# Designing a minibinder against a DUF3224 domain-containing protein

The target is a DUF3224 domain-containing protein from Chloroflexota.

Target sequence: MGQQVIEGEFHINDWKESTLAELGPEGAKLTEARVTQQFGGGLKGEGSVTWGMCYTSPKSARFVGMQRFTGVLGALKGGFVLETEGEFDGTVAKGYWSIVPGSGTGELEGIEGEGQFEAPQGPKATYRLEYALERTTANR

Starting binder: FEEAKEDIVRAAREIKEANQGDIVMQFALSALITLIKQAKSREEIERALEDFRDSDLEKQREIGDRLLELLRNQ

A model of the two together, with the target as the first chain:
């Protein structure tokens, strides 16, 4: 089974952010945001993540976290975890996704892949995920 | 002064809650609220709001204008 590509969008359902530390003047800070999402397109289902975030200025932040997806990919039901690394540049947030090997469940067991998302101002983010479903074992 | 700061922070938080689906707004308003809470003078709040509204994004300019008007009515 070779690489496949899916695309779609997601909407944020909830964003709850807490400041962990202020790093100085001009708004530099570390925060933690609990974020939930609804996925459409190639992925259909729900997402959740706790992003650790570092603002270096009011218009610059980086964020990382482990994002759980649960739902359907195409016709396959299950879930997996996406390692997220992203940036906010003052006008757009962009992120890179890597599927955590071994995190696939159900019909998505063994899924691996990478992707990205982009969120301009507004209610939607768009994404693209390249993935493969292969039968692998720890002893291969 | 402290009453004016509290009013602006409350308004900004309400706007943030109203825009939970907008990732850009979440980042921008999170940063703005921190700057306002750190402010030690009206002038510092005005500077934060002016920097926030200095944007190509119309909604961000609109929000900045609303908060500046609120501050000026204090």
């Amino acid at each position: 089974m070779g690489q496949q590509v899916i695309e779609g969008e997601f909407h944020i359902n909830d964003w709850k952010e807490s400041t962990l530390a202020e790093l100085g003047p001009e708004g530099a800070k570390l925060t933690e945001a609990r974020v939930t999402q609804q996925f459409g397109g190639g992925l259909k289902g729900e997402g959740s993540v706790t992003w650790g975030m570092c603002y270096t200025s009011p218009k610059s932040a980086r964020f990382v976290g482990m994002q759980r997806f649960t739902g359907v990919l195409g016709a396959l039901k299950g879930g997996f975890v996406l390692e997220t690394e992203g940036e906010f540049d003052g006008t757009v947030a962009k992120g890179y996704w890597s599927i955590v090997p071994g995190s696939g469940t159900g019909e998505l067991e063994g899924i691996e892949g990478e992707g990205q998302f982009e969120a301009p101002q507004g209610p939607k983010a768009t994404y693209r995920l390249e993935y493969a479903l292969e039968r692998t074992t720890a002893n291969r | 002064f402290e009453e004016a700061k509290e009013d602006i922070v409350r308004a900004a938080r309400e706007i943030k809650e109203a825009n939970q689906g907008d990732i850009v707004m979440q980042f921008a308003l999170s940063a703005l609220i921190t700057l306002i809470k750190q402010a030690k003078s009206r002038e510092e709040i005005e500077r934060a709001l002016e920097d926030f509204r200095d944007s190509d994004l119309e909604k961000q300019r609109e929000i900045g204008d609303r908060l500046l008007e609120l501050l000026r009515n204090q």

All structures and effects on binding here are a prediction model's presumably sensible guesses, and none has been measured.

## 1. What happens when the binder takes Q to T at position 20 and Q to Y at position 38?

This candidate is computed to be strongly unfavorable. In the starting binder, loop residue Q20 hydrogen-bonds to the backbone of target W15, while Q38 in helix 2 bonds to target E22 and the G24 backbone. The altered binder cannot be placed reliably, so its contacts are unknown and neither substitution can be singled out. The starting design remains the running best.

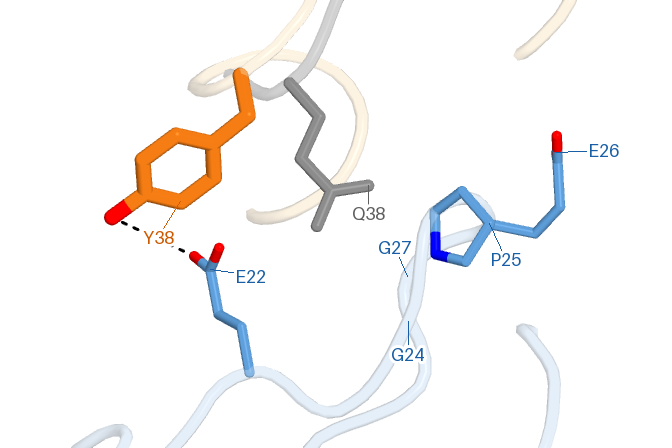
Q to Y at position 38, with the old side chain gray, the new one orange, and target E22, G24, P25, E26 and G27 blue. The close-ups each come from a single predicted structure, whose polar contacts are dashed; the text counts only contacts that most of the models share.

## 2. How do V to S at position 24 and A to Y at position 31 fare?

The predicted effect is neutral, and neither helix 2 substitution is kept. V24 rests against target F88, T91, V92, P120 and Q121; serine gives up some of that packing for hydrogen bonds to the target backbone at T91, A93 and A119. Y31 retains alanine's contact with target Y55 and P58 and bonds to the E26 backbone. These gains may be offset by losses, including the bond from binder D54 to target K59.

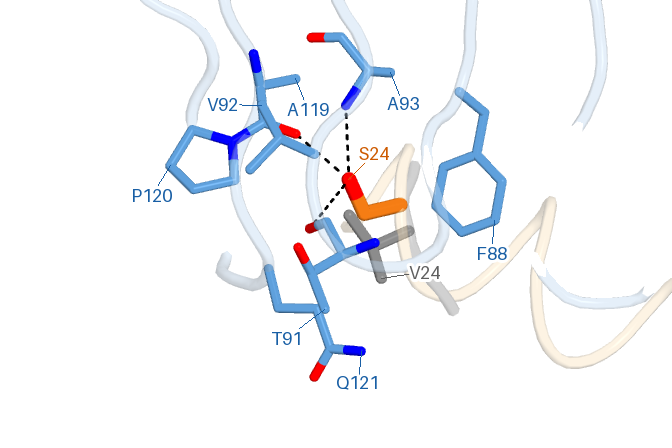
V to S at position 24, among target F88, T91, A93, A119 and Q121.

## 3. What about Q to K at position 20 with T to K at position 34?

The pair is predicted to destabilize the complex and is dropped. T34, in helix 2, touches and hydrogen-bonds to target K29, so a lysine there could bring like charges together. That is only a guess, since no dependable bound structure emerges and the binder's loop changes too.

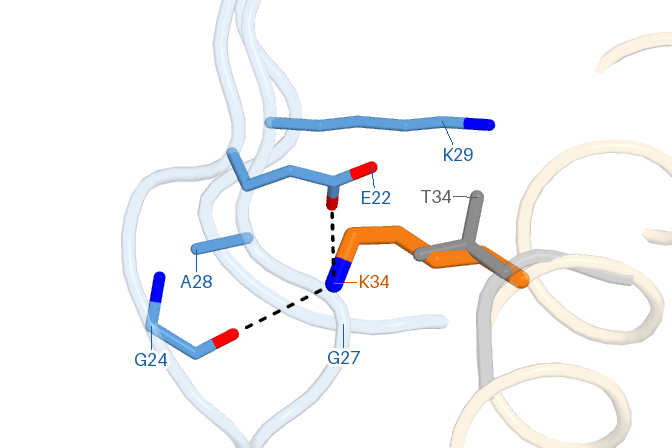
T to K at position 34, with target E22, G27 and K29.

## 4. What comes of I to F at position 23, L to F at position 35 and D to K at position 54?

The predicted effect is strongly negative, leaving the running best unchanged. In helix 2, I23 fits against target I12, W15 and A119, and L35 against target E26 and P58. Loop residue D54 bonds through its backbone to target K59. Rigid rings may be hard to accommodate, but the new binding geometry is too uncertain to tell.

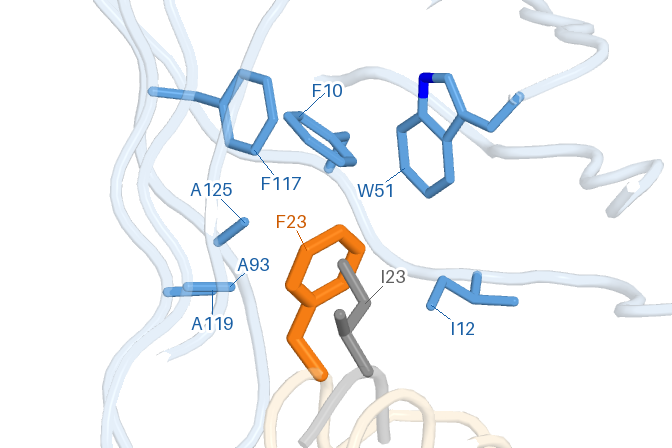
I to F at position 23, with target F10, I12, W51, F117 and A119.

## 5. How does the complex respond to E to R at position 3 and A to L at position 28?

This candidate is computed to be favorable and becomes the running best. Position 3, in helix 1, has no lasting contact with the target in either form. In helix 2, A28 only grazes target F88, whereas leucine reaches far enough to pack against the ring. Added hydrophobic contact is the likelier explanation, although the substitutions are not tested separately.

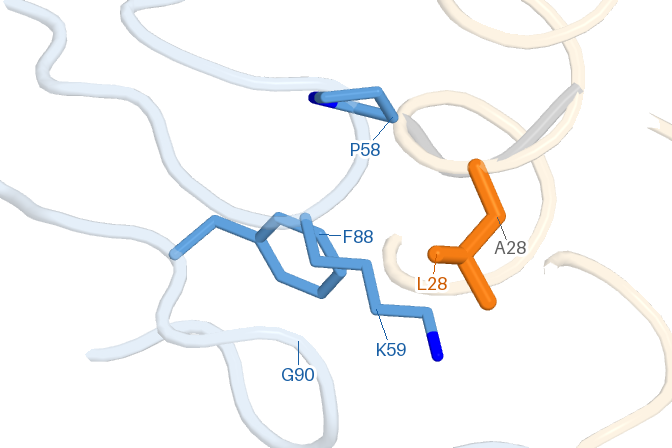
A to L at position 28, beside target P58, K59, F88 and G90.

## 6. What do Q to I at position 20 and S to W at position 30 do?

They are predicted to destabilize the complex, so neither is retained. I20 lies against target D14 and W15 without glutamine's hydrogen bond. In helix 2, the small S30 bonds to target E17, K29 and Y55; tryptophan replaces those bonds with packing against target E17, S18, T31 and Y55. Binder T34 also loses its bond to target K29. Extra bulk seems a poor exchange for this polar network.

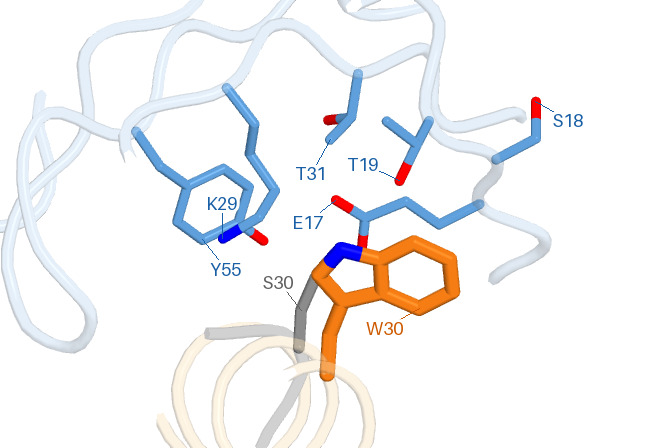
S to W at position 30, with target E17, S18, K29, T31 and Y55.

## 7. What is the effect of G to L at position 21 and A to I at position 31?

The predicted effect is negative, and the running best stands. Loop position 21 hardly meets the target before or after, and I31 touches target Y55 and P58 as alanine does. The larger side chains thus find no new partners, while binder Q20 loses its bond to target W15. Binder K37 gains a salt bridge to target E22, however, so the contacts give no clear explanation.

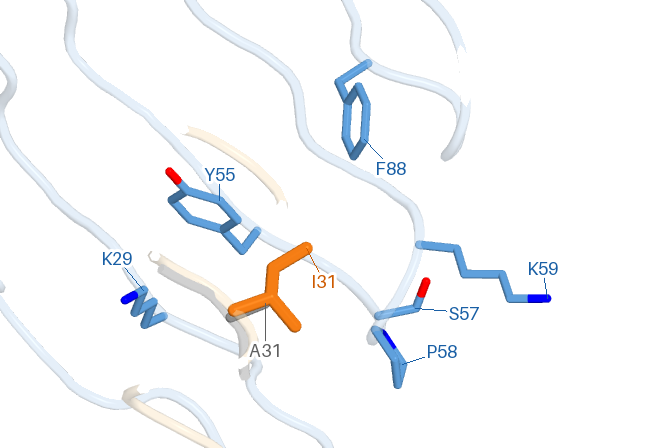
A to I at position 31, near target K29, Y55 and P58.

## 8. What follows from Q to K at position 20, I to M at position 23 and A to G at position 31?

Together they are predicted to stabilize the complex, and all three enter the running best. K20 exchanges glutamine's bond to the target W15 backbone for a salt bridge with target D14, despite the nearby positive charge of target K16. M23 keeps isoleucine's contact with target W15 and A119 but shifts from F10 and I12 toward W51 and F117; its flexible chain may suit these aromatic surroundings. G31 surrenders most of alanine's packing against target Y55 and P58. No single substitution can take the credit.

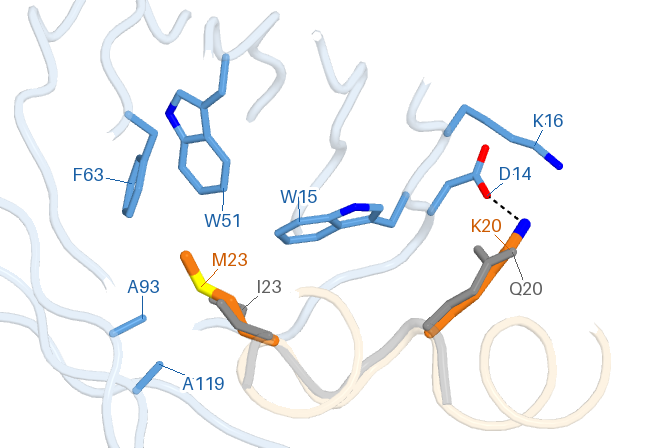
I to M at position 23 and Q to K at position 20, with target D14, W15, K16, W51 and A119.

## 9. How about M to H at position 23, S to Q at position 30 and L to Y at position 35?

This helix 2 combination is computed to be highly unfavorable and is discarded. Histidine brings polarity to methionine's hydrophobic site, glutamine may be too long for serine's hydrogen bonds, and tyrosine adds bulk where leucine meets target E26 and P58. These reasons remain speculative because the binder's placement is unreliable.

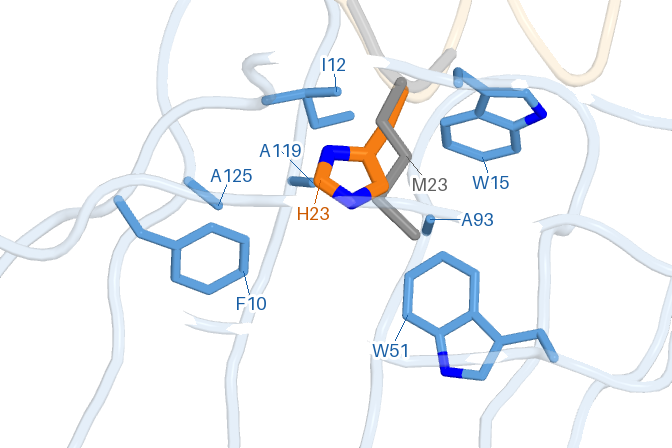
M to H at position 23, among target F10, I12, W15, W51 and A119.

## 10. Where do D to S at position 22 and L to V at position 28 lead?

The predicted effect is negative, so the binder keeps D22 and L28. Loop residue D22 sits against target Q121 and G122 and bonds to the G122 backbone, while serine scarcely reaches G122. V28 still meets target F88 but loses leucine's contact with target K59. Both side chains shrink, and the reduced reach plausibly loosens the fit.

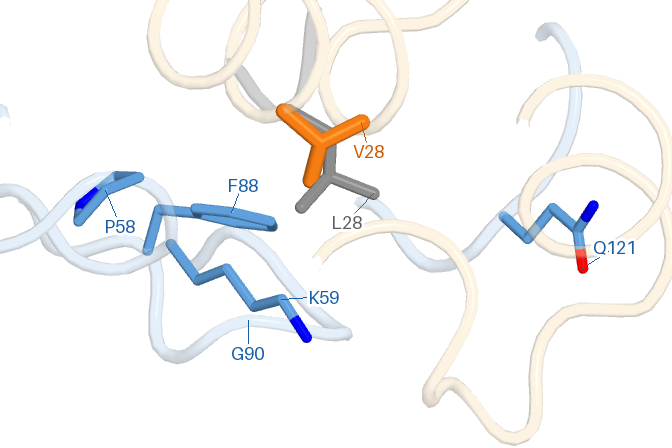
L to V at position 28, with target K59, F88 and Q121.

## 11. What happens with G to Y at position 21, Q to I at position 26 and F to Q at position 52?

They are predicted to destabilize the complex greatly and are not kept. Y21 spreads over target H11, I12 and N13, where glycine makes little contact. Position 26 in helix 2 still touches target W15, and position 52 in helix 3 still only brushes target K59. Binder S30 loses its bond to target E17, but contacts alone hardly explain so large a drop. Removing a flexible glycine or a hydrophobic phenylalanine might disturb the binder's own fold.

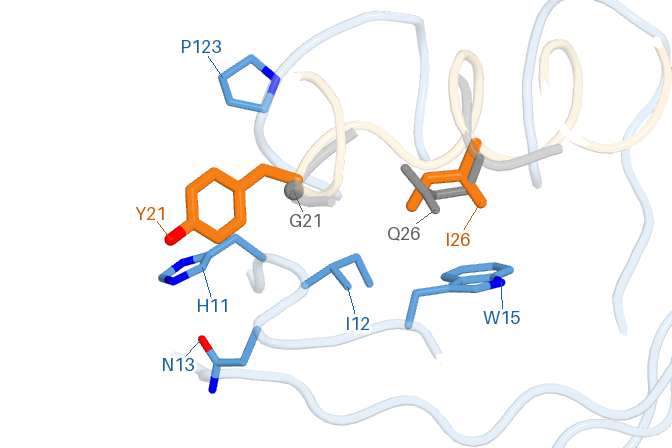
G to Y at position 21 and Q to I at position 26, with target H11, I12, N13 and W15.

## 12. How does G to Y at position 21 fare alongside F to S at position 27?

The predicted effect is strongly negative, and the running best is unchanged. F27, in helix 2, nestles among target W15, M53, Y55, A61, F63 and F88. A small, polar serine would probably leave this hydrophobic pocket empty. The candidate yields no trustworthy arrangement of the two proteins, though, and the loop tyrosine may share the blame.

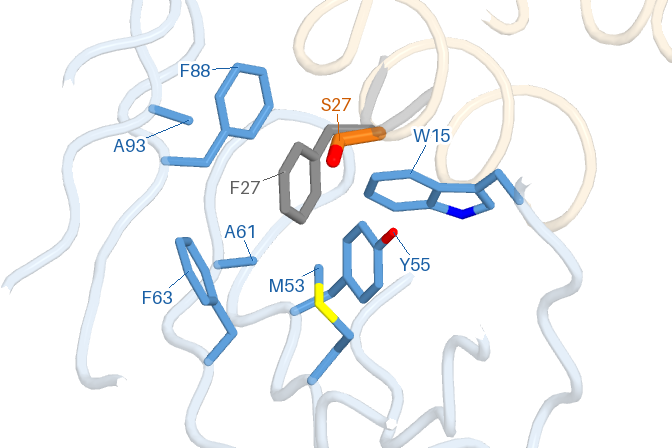
F to S at position 27, among target W15, M53, Y55, F63 and F88.

## 13. What results from K to Y at position 16 and L to V at position 57?

The pair is computed to be favorable and joins the running best. In helix 1, K16 forms a salt bridge with target E17, whereas tyrosine hydrogen-bonds to both target W15 and E17. Loop residue V57 touches target Q121 as leucine does, and binder D22 and Q60 gain hydrogen bonds to that same glutamine. Tyrosine's ability to both donate and accept a bond may help, as may the new network around target Q121.

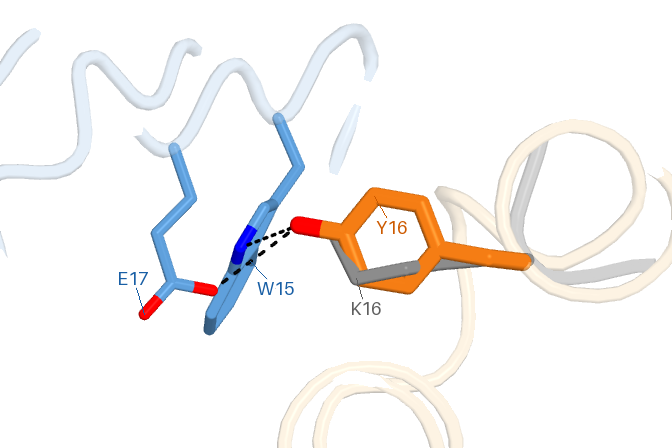
K to Y at position 16, beside target W15 and E17.

## 14. What about F to M at position 27 with L to A at position 35?

This candidate is predicted to destabilize the complex severely and is set aside. M27 retains target W15, M53 and F88 as partners but loses Y55, A61 and F63. A35 gives up leucine's contact with target E26 and only skims P58. Binder M23 also shifts toward target F63 and A93, away from I12 and A119. Thinner packing at both substituted sites is a plausible cause.

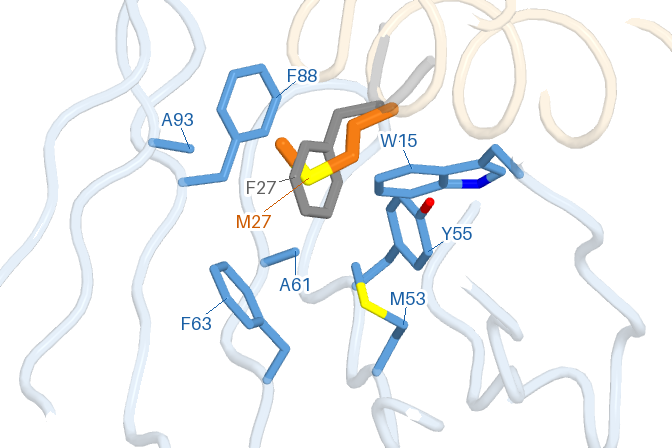
F to M at position 27, with target W15, M53, Y55, A61, F63 and F88.

## 15. What if F to M at position 27 comes with F to L at position 52?

The combination is computed to be unfavorable and is not carried forward. Here M27 reaches target W15, M53, F63, F88 and A93, yet again misses Y55 and A61. L52 has no steady contact, where phenylalanine has a faint one with target K59. Methionine appears to cover the pocket less well than a broad ring, though an effect from position 52 cannot be excluded.

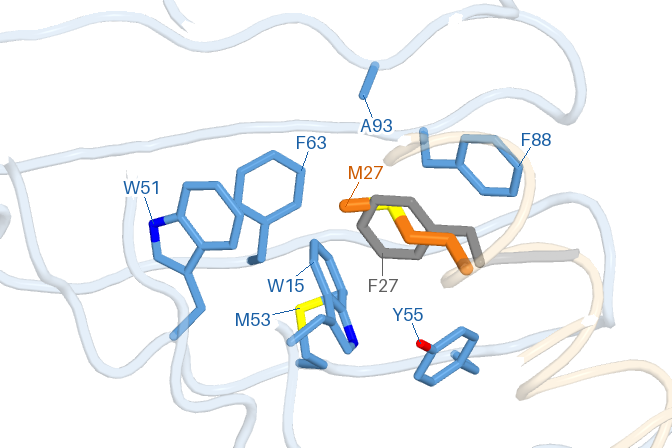
F to M at position 27, with target W15, M53, Y55, F63, F88 and A93.

## 16. How do F to M at position 27 and V to Y at position 57 work together?

Their predicted effect is negative, so the running best stays. Y57 adds target T91 to valine's contact with Q121, but binder D22 loses its bond to that glutamine. M27 lacks the ring's contacts with target Y55, A61 and F63. Its poor showing with three different partners points toward the methionine, although it is never tested alone.

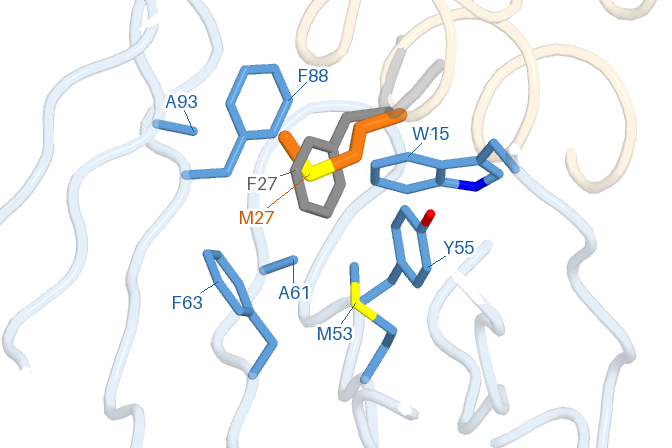
F to M at position 27, near target W15, M53, Y55 and F88.

## 17. What do Y to F at position 16 and F to V at position 27 bring?

They are computed to be strongly unfavorable, and neither is adopted. Without a hydroxyl, F16 leans on target W15 but forms neither of tyrosine's hydrogen bonds. V27 touches target W15, Y55 and F88 while falling short of M53, A61 and F63. Lost polar bonds and an underfilled pocket may both contribute.

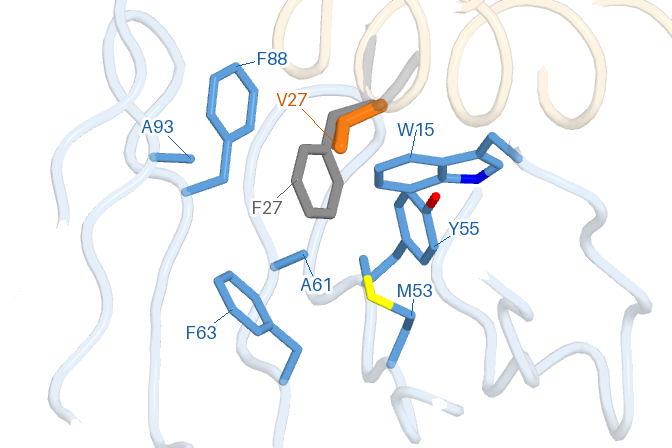
F to V at position 27, among target W15, M53, Y55, A61, F63 and F88.

## Which design comes out best?

Candidate 13 does, with predicted binding far more favorable than that of the starting design. It carries R3 and L28 from candidate 5; K20, M23 and G31 from candidate 8; and its own Y16 and V57.

Final binder: FERAKEDIVRAAREIYEANKGDMVMQFLLSGLITLIKQAKSREEIERALEDFRDSDVEKQREIGDRLLELLRNQ

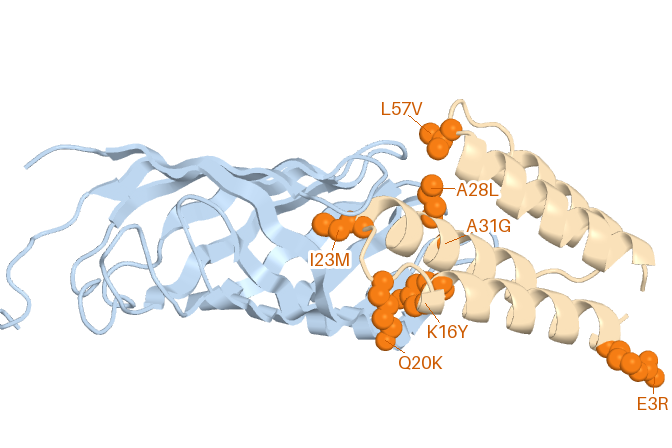
The whole final complex, with the target pale blue, the binder pale orange, and side chains that differ from the start as orange spheres.

## What does this target want from a binder?

The predictions favor a hydrophobic center on binder helix 2. Phenylalanine at position 27 fills the pocket lined by target W15, M53, Y55, A61, F63 and F88. Beside it, the best design has a flexible methionine at 23 reaching target W51 and F117, with valine at 24 and leucine at 28 against target F88. Farther along, leucine at 35 covers target E26 and P58.

Around that center, the predictions favor well-matched polar groups: tyrosine at 16 for target W15 and E17, lysine at 20 for target D14, and aspartate at 22 for target Q121 and G122. A small serine at 30 bonds to target E17, K29 and Y55, supported by threonine at 34 for target K29 and glutamine at 38 for target E22.

They disfavor candidates that remove the ring at 27, put a ring at 23, enlarge binder G21 or S30, shorten binder D22 and L28, or place lysine at 34. Since every candidate combines substitutions, these preferences are inferences, but they suggest filling the central pocket while preserving the hydrogen bonds around it.